An antibody Fv against a DUF4032 domain

The surface this binder covers is mostly helical, a mix of charged side chains and leucines with a short loop alongside. It belongs to a DUF4032 domain-containing protein from unclassified Candidatus Omnitrophota. All structures and outcomes here are model predictions, and experiments might disagree.

The target: MKDLKELLKDKKVVEEINKHLWNESQKAGYSIGLERATDEWLRLYAAEWMKYHNPEGYRKWKEKRKK

The starting binder: VH: QVQLVQSGAEVKKPGASVKLSCKASGYTDTYQYTNWVRQAPGQGLEWIGRISSLLRDTSYAQKFQGRATLTADESTSTAYMELSSLRSEDTAVYFCARRDSYDSGLGLAYWGQGTLVTVSS VL: DIQMTQSPSSLSASVGDRVTITCRASQSVSDYLNWYQQKPGKAPKLLIYAASSLHSGVPSRFSGSGSGTDFTLTISSLQPEDFATYYCQQSYSSESTFGQGTKVEIK

Predicted complex (target, then binder):
Amino acid sequence: MKDLKELLKDKKVVEEINKHLWNESQKAGYSIGLERATDEWLRLYAAEWMKYHNPEGYRKWKEKRKK
Amino acid sequence: QVQLVQSGAEVKKPGASVKLSCKASGYTDTYQYTNWVRQAPGQGLEWIGRISSLLRDTSYAQKFQGRATLTADESTSTAYMELSSLRSEDTAVYFCARRDSYDSGLGLAYWGQGTLVTVSS
Amino acid sequence: DIQMTQSPSSLSASVGDRVTITCRASQSVSDYLNWYQQKPGKAPKLLIYAASSLHSGVPSRFSGSGSGTDFTLTISSLQPEDFATYYCQQSYSSESTFGQGTKVEIK
Repeated sequence: MKDLKELLKDKKVVEEINKHLWNESQKAGYSIGLERATDEWLRLYAAEWMKYHNPEGYRKWKEKRKK
Repeated sequence: QVQLVQSGAEVKKPGASVKLSCKASGYTDTYQYTNWVRQAPGQGLEWIGRISSLLRDTSYAQKFQGRATLTADESTSTAYMELSSLRSEDTAVYFCARRDSYDSGLGLAYWGQGTLVTVSS
Repeated sequence: DIQMTQSPSSLSASVGDRVTITCRASQSVSDYLNWYQQKPGKAPKLLIYAASSLHSGVPSRFSGSGSGTDFTLTISSLQPEDFATYYCQQSYSSESTFGQGTKVEIK
């Protein structure tokens, strides 16, 4: 899955991103903003989340991650 | 490729408002933010704010809070910026810009052609 | 907000020169630092993102380094098409900010 928009429509994913936003903003002492929080969550946690919650999407996403 | 096409130049009087548009074409992720950046004649770049239609999220530079309003229409892939209570200092070229999905980090890889807004009495 | 200060504000250089532009943040921005080139009458062009990553299609003579508060853009051998104004931008906080710019002029 090259396009991550379907993942971002998932309410559970949005909840996780907002938790990330809140946690990192508390550490920083100011808001890091949703754009950065979303980018970080996608880079750091999206693969793990898809592995458990959407195995078929995870397989397709791994297939498109050629380096 | 992504192409951003902006609305045409505007001439306004002090105290008026202006609403600019930025239409995206080509492949775009709907979660991507449209950023707005302006540049007064002979001056540097000034970030105004950003909006994501999918995430329904908007951020503004403090300087523009209360005067700038960013909106978006997902069905037309168009973002809008409205600036109210215009002053001569608001005379500038206004750009919209977006990051590439994964190939620019949070860097702004795609830019519109710019819209000149002239505020004069 | 996070203030970004570029040095120098302008410089004159000859084709072939090594050019170094610095950008200092008023507080850490980690590696959330981007560099842009802008020619008169044109939109900015992304050169470097994430402090040191070269954007696709940008010549390899451009490089970026640094993290935290101090960042450097280097042009290893200045070319005629590199005469432009260069901007840094932090994307670390919710309010993004640009440096004031560095104009690179032909000597």

Numbering runs sequentially along each chain. Binder residues are marked heavy or light, and unmarked residues are the target's. Each mutant is built on the incumbent, the best design so far, and compared with it.

What does heavy p.Asn35Lys do to binding strength? Predicted strength increases greatly. This CDR-H1 asparagine barely reaches Glu35, whereas the longer, positive lysine forms a salt bridge with it. That pairing probably outweighs the packing lost elsewhere on Leu8 and Lys9. The mutant becomes the incumbent.

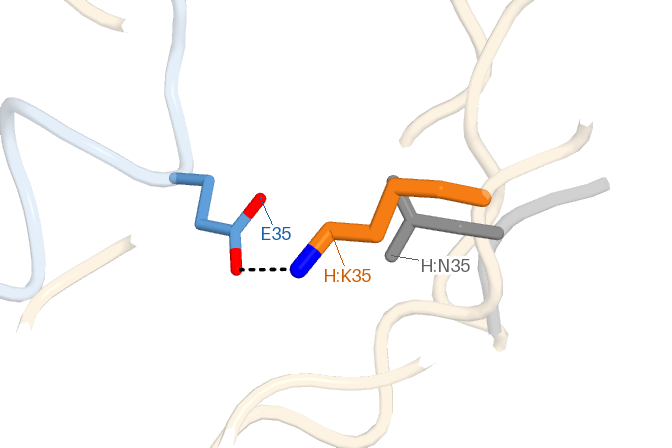
Heavy p.Asn35Lys beside Glu35, with the old side chain gray, the new one orange and target residues blue. Each close-up shows one of several predicted models, with close polar atoms joined by dashes; the text goes by what most predictions agree on, which may be fewer bonds.

Is the mutant with heavy p.Leu55Ile and light p.Ser94Ala better, worse or the same? About the same, by prediction. In CDR-H2, isoleucine keeps Thr38 and trades Leu8 for Leu34. In CDR-L3, alanine preserves the packing and backbone hydrogen bond with Ser31, a bond that needs no hydroxyl. Neither substitution is kept.

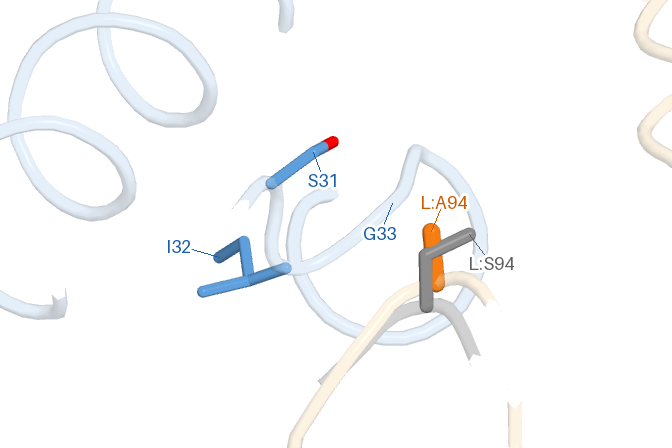
Light p.Ser94Ala with Ser31, Ile32 and Gly33.

Is heavy p.Gly105Arg an improvement or a regression? Neither; it is modelled on par. The CDR-H3 glycine has no steady contact, and arginine brings a positive charge near the positive Arg43. Heavy Tyr31 gains packing on Leu8, perhaps offsetting any repulsion. The incumbent stays.

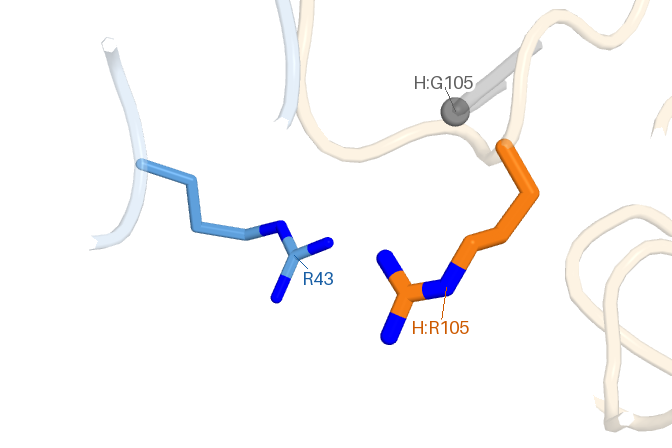
Heavy p.Gly105Arg near Arg43.

What affinity change should we expect from light p.Tyr92Leu? A predicted decrease. This CDR-L3 tyrosine packs on Ala28 and Arg36. Leucine exchanges Ala28 for Tyr30 and retains the backbone hydrogen bond to Arg36. Light Gln27 loses its hydrogen bond to Tyr30, which may contribute, and the mutant is set aside.

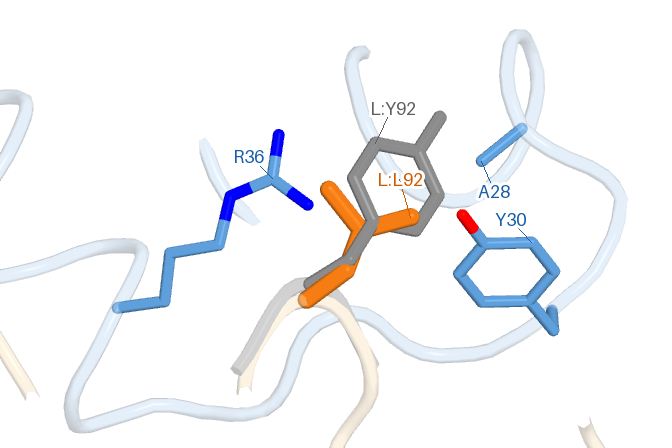
Light p.Tyr92Leu among Ala28, Tyr30 and Arg36.

Would heavy p.Tyr33Arg with heavy p.Arg99Ile tighten or loosen the grip? Loosen it greatly, the prediction says. The pair removes a CDR-H1 ring lying against Glu35 and a CDR-H3 salt bridge to Asp39. The mutant cannot be placed reliably on the target, so its contacts are unknown. Either loss could be responsible, and both substitutions are dropped.

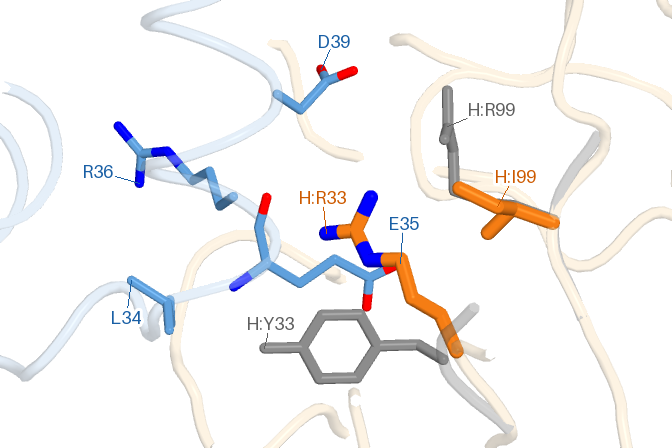
Heavy p.Tyr33Arg and p.Arg99Ile, overlaid on the earlier pose, near Leu34, Glu35, Arg36 and Asp39.

How do heavy p.Asp57Asn, heavy p.Gly105Arg and light p.Tyr92Gly together affect binding? Computed strength increases. In CDR-H2, asparagine packs on Leu34 as aspartate did, without the charge, while the arginine again sits near Arg43. Glycine gives up the ring's packing but keeps the backbone bond to Arg36. Light Ser28 gains a backbone hydrogen bond to Tyr30, and heavy Tyr31 moves from Asp39 onto Leu4 and Leu8. Since the arginine alone made little difference, the other substitutions probably matter, though we cannot separate them. All three enter the incumbent.

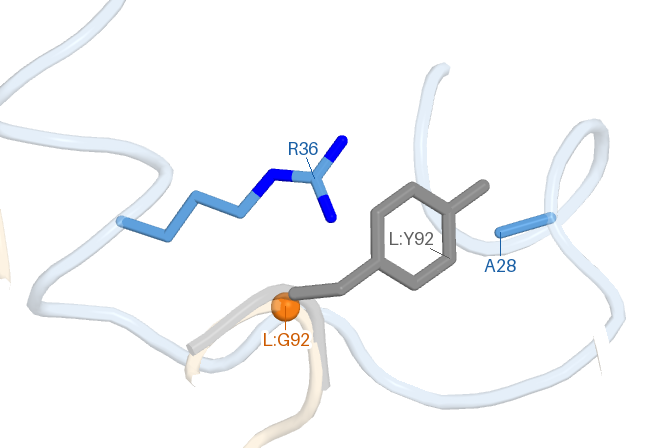
Light p.Tyr92Gly with Ala28 and Arg36.

Does heavy p.Asp100Glu bind better, worse or the same? Worse, in the model. Neither acid touches the target steadily, but heavy Leu106 loses its packing on Glu35 and Arg36. The extra methylene may disturb CDR-H3 from within, so aspartate stays.

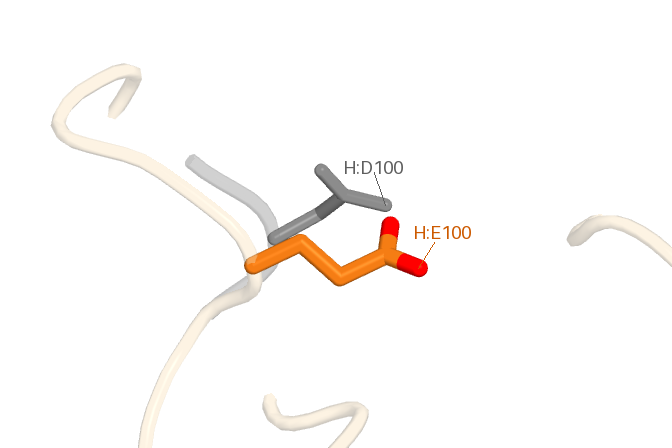
Heavy p.Asp100Glu, with no target residue close enough to draw.

Do heavy p.Arg105Phe and heavy p.Gly107Ala bring improvement or regression? A predicted improvement. Phenylalanine replaces a like-charge encounter with packing on Arg43, whose long, flat-ended side chain suits an aromatic neighbor. Position 107 of the heavy chain makes no steady contact either way. Heavy Tyr102 gains packing on Leu4 and Asp39, and heavy Tyr31 hydrogen-bonds to Asp39 again. The ring is the more obvious explanation, but alanine could help shape the loop. Both are carried forward.

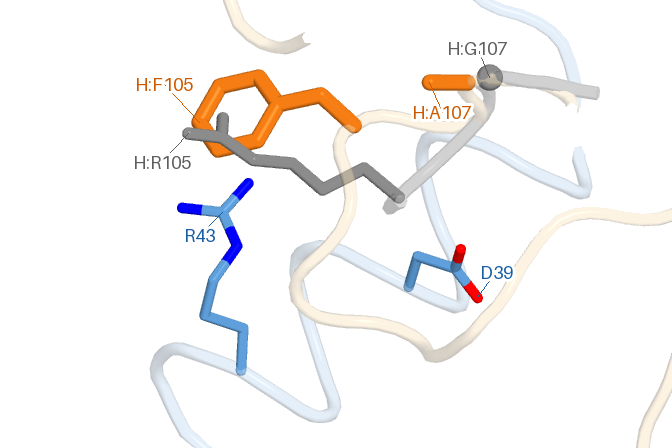
Heavy p.Arg105Phe and p.Gly107Ala with Asp39 and Arg43.

What change in affinity follows heavy p.Arg99His with heavy p.Leu106Arg? A decrease is expected. Histidine packs on Glu35 and offers Asp39 a hydrogen bond in place of the salt bridge. The new arginine bridges to Glu35 but loses leucine's packing on Asp39. Glu35 already has heavy Lys35 and heavy Arg50 for partners, so a third may be poor compensation for a looser hold on Asp39. We keep neither.

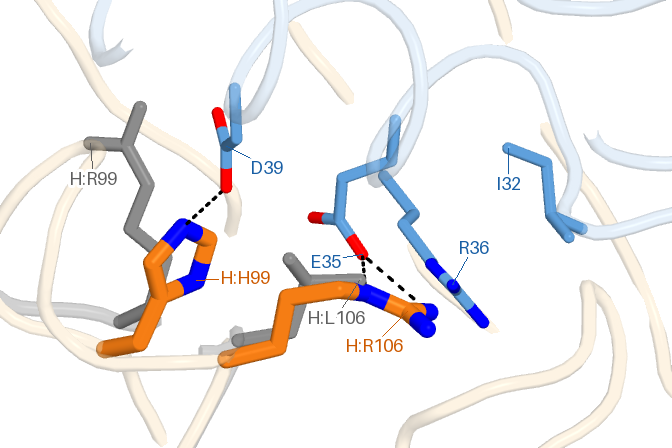
Heavy p.Leu106Arg and p.Arg99His among Ile32, Glu35, Arg36 and Asp39.

Would heavy p.Tyr33Phe make the grip tighter or looser? Likely neither, according to the model. Both rings pack on Glu35, suggesting that the hydroxyl adds little. The incumbent keeps its tyrosine.

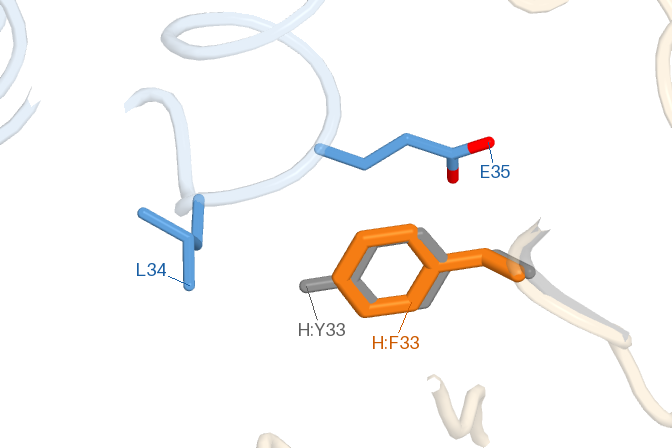
Heavy p.Tyr33Phe beside Leu34 and Glu35.

What is the impact of heavy p.Asp103Glu with light p.Gly92Tyr? Predicted binding strength falls sharply. The CDR-H3 aspartate grazes Arg43 and Arg65, while glutamate holds no steady contact. The restored tyrosine packs on Arg36, but the binder shifts: heavy Tyr31 loses Asp39 and Leu42, and heavy Leu54 loses Lys5. New hydrogen bonds to Lys5 and Ser31 apparently cannot make up for this. Blame cannot be divided, and both substitutions are discarded.

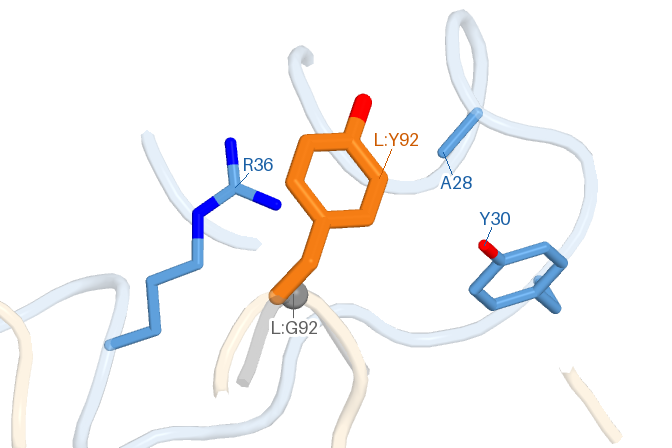
Light p.Gly92Tyr with Ala28, Tyr30 and Arg36.

Is a mutant combining heavy p.Lys35Asn, light p.Gly92Tyr and light p.Ser94Gly better, worse or the same? It is computed to be worse. Asparagine surrenders the salt bridge to Glu35, a likely cost given the first mutant. Tyrosine again packs on Arg36, while light Gln27 and light Ser28 lose Tyr30. Glycine gives up packing on Ser31 but bonds to the backbones of both Ser31 and Ile32. The incumbent stands.

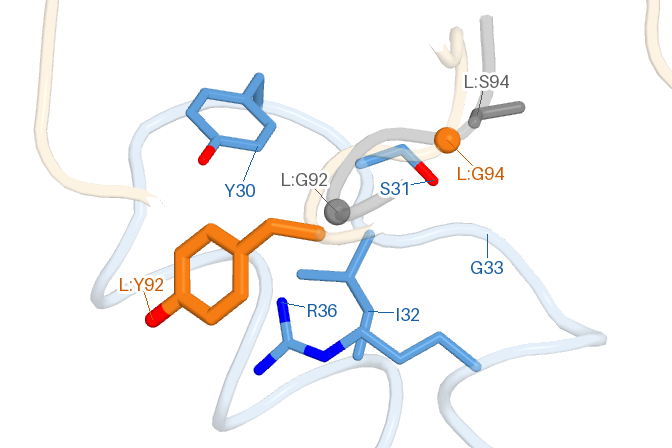
Light p.Ser94Gly and p.Gly92Tyr along Tyr30, Ser31, Ile32, Gly33 and Arg36.

Is heavy p.Leu106Val a step forward or back? Back, by prediction. Leucine spans Glu35, Arg36 and Asp39, whereas the shorter valine reaches only Glu35. Heavy Tyr102 also loses Leu4. Valine and the earlier arginine both miss Asp39, suggesting that leucine's shape suits this stretch of helix. Leucine stays.

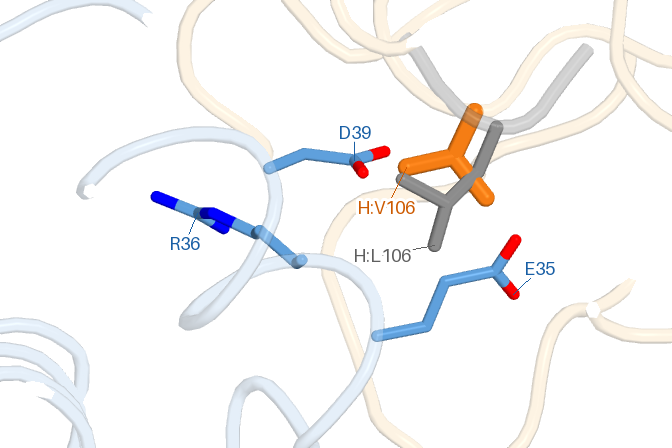
Heavy p.Leu106Val against Glu35, Arg36 and Asp39.

How should affinity change with heavy p.Thr30Asn? No change to speak of is predicted. This CDR-H1 threonine brushes Met1 and Lys5, and asparagine brushes Leu4 and Lys5. Such glancing contacts probably contribute little, and the substitution is not adopted.

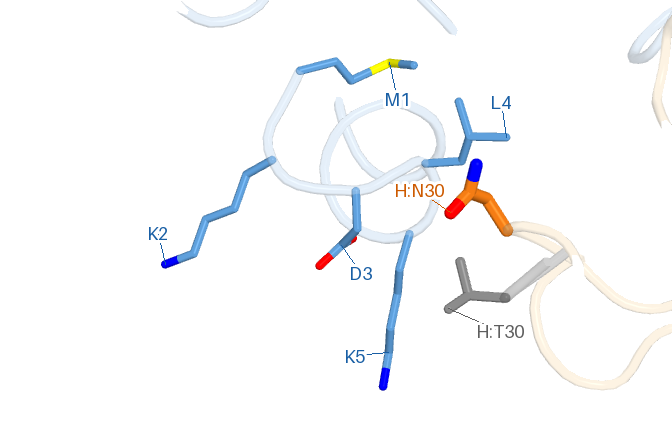
Heavy p.Thr30Asn near Met1, Lys2, Asp3, Leu4 and Lys5.

Would heavy p.Phe105Gln, light p.Ser91Arg and light p.Ser94Ala tighten or loosen the hold? Loosen it, in the model. Glutamine only skims Asp39 and Arg43, where the ring packed on Arg43. In CDR-L3, a serine that hardly meets Arg36 becomes an arginine bridging to Glu35, and alanine preserves the Ser31 contacts. Heavy Leu55 loses Thr38. Lost packing plausibly outweighs another charge pair at Glu35, though no cause is isolated. None is retained.

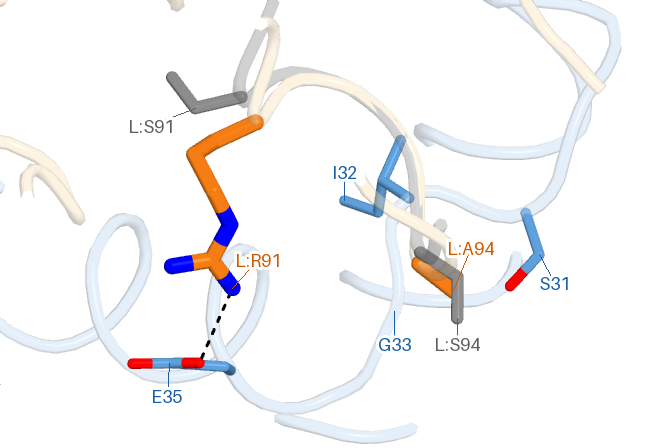
Light p.Ser94Ala and p.Ser91Arg with Ser31, Ile32, Gly33 and Glu35.

What does heavy p.Leu54Ile do to binding strength? Predicted strength is essentially unaffected. The CDR-H2 leucine packs on Lys5 and Leu8, and isoleucine on Lys5 alone, so this Leu8 contact seems dispensable. The incumbent remains.

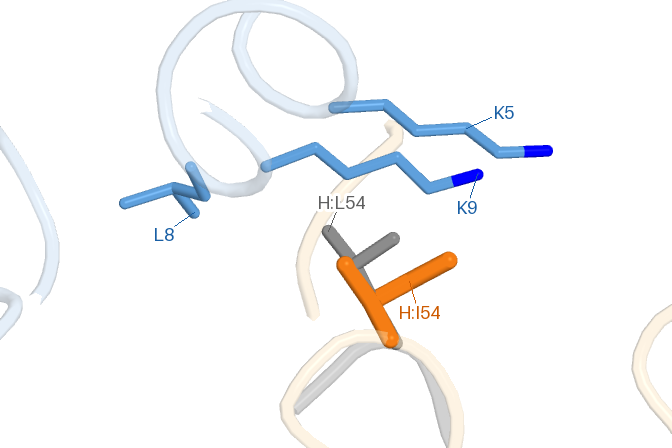
Heavy p.Leu54Ile with Lys5, Leu8 and Lys9.

The best design, predicted to bind far better than the start, carries heavy p.Asn35Lys, p.Asp57Asn, p.Gly105Phe and p.Gly107Ala, plus light p.Tyr92Gly.

Its sequence: VH: QVQLVQSGAEVKKPGASVKLSCKASGYTDTYQYTKWVRQAPGQGLEWIGRISSLLRNTSYAQKFQGRATLTADESTSTAYMELSSLRSEDTAVYFCARRDSYDSFLALAYWGQGTLVTVSS VL: DIQMTQSPSSLSASVGDRVTITCRASQSVSDYLNWYQQKPGKAPKLLIYAASSLHSGVPSRFSGSGSGTDFTLTISSLQPEDFATYYCQQSGSSESTFGQGTKVEIK

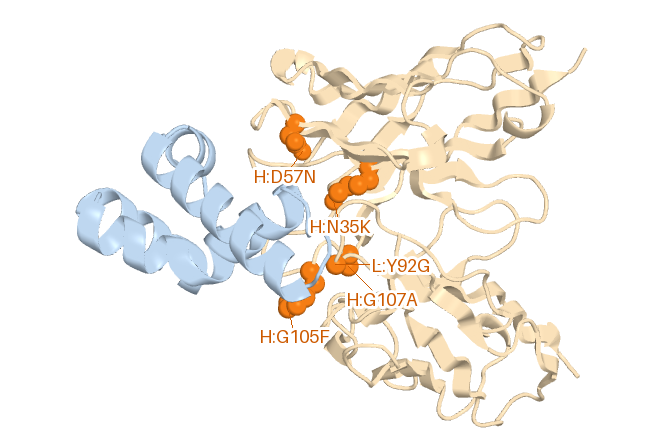
The final complex, with the target pale blue, the binder pale orange and side chains differing from the start as orange spheres.

So what does this target want? The predictions favor positive partners for its acids: heavy Lys35 and heavy Arg50 for Glu35, and heavy Arg99 for Asp39. Around these they favor packing, with an aromatic ring at heavy 33 against Glu35, leucine at heavy 106 along the same helix, and probably phenylalanine at heavy 105 on Arg43. Heavy Tyr31, heavy Tyr102 and aliphatic residues at heavy 54 and 55 cover the target's leucines. Light Tyr32 hydrogen-bonds to Glu40 and Arg43, while light backbone groups hold Tyr30, Ser31 and Arg36, with glycine at light 92 in the best combination.

The predictions discourage shortening heavy Leu106 or lengthening heavy Asp100. More tentatively, since these came in combinations, they discourage replacing heavy Arg99, lengthening heavy Asp103, restoring tyrosine at light 92, and giving up packing to crowd more positive charge around Glu35.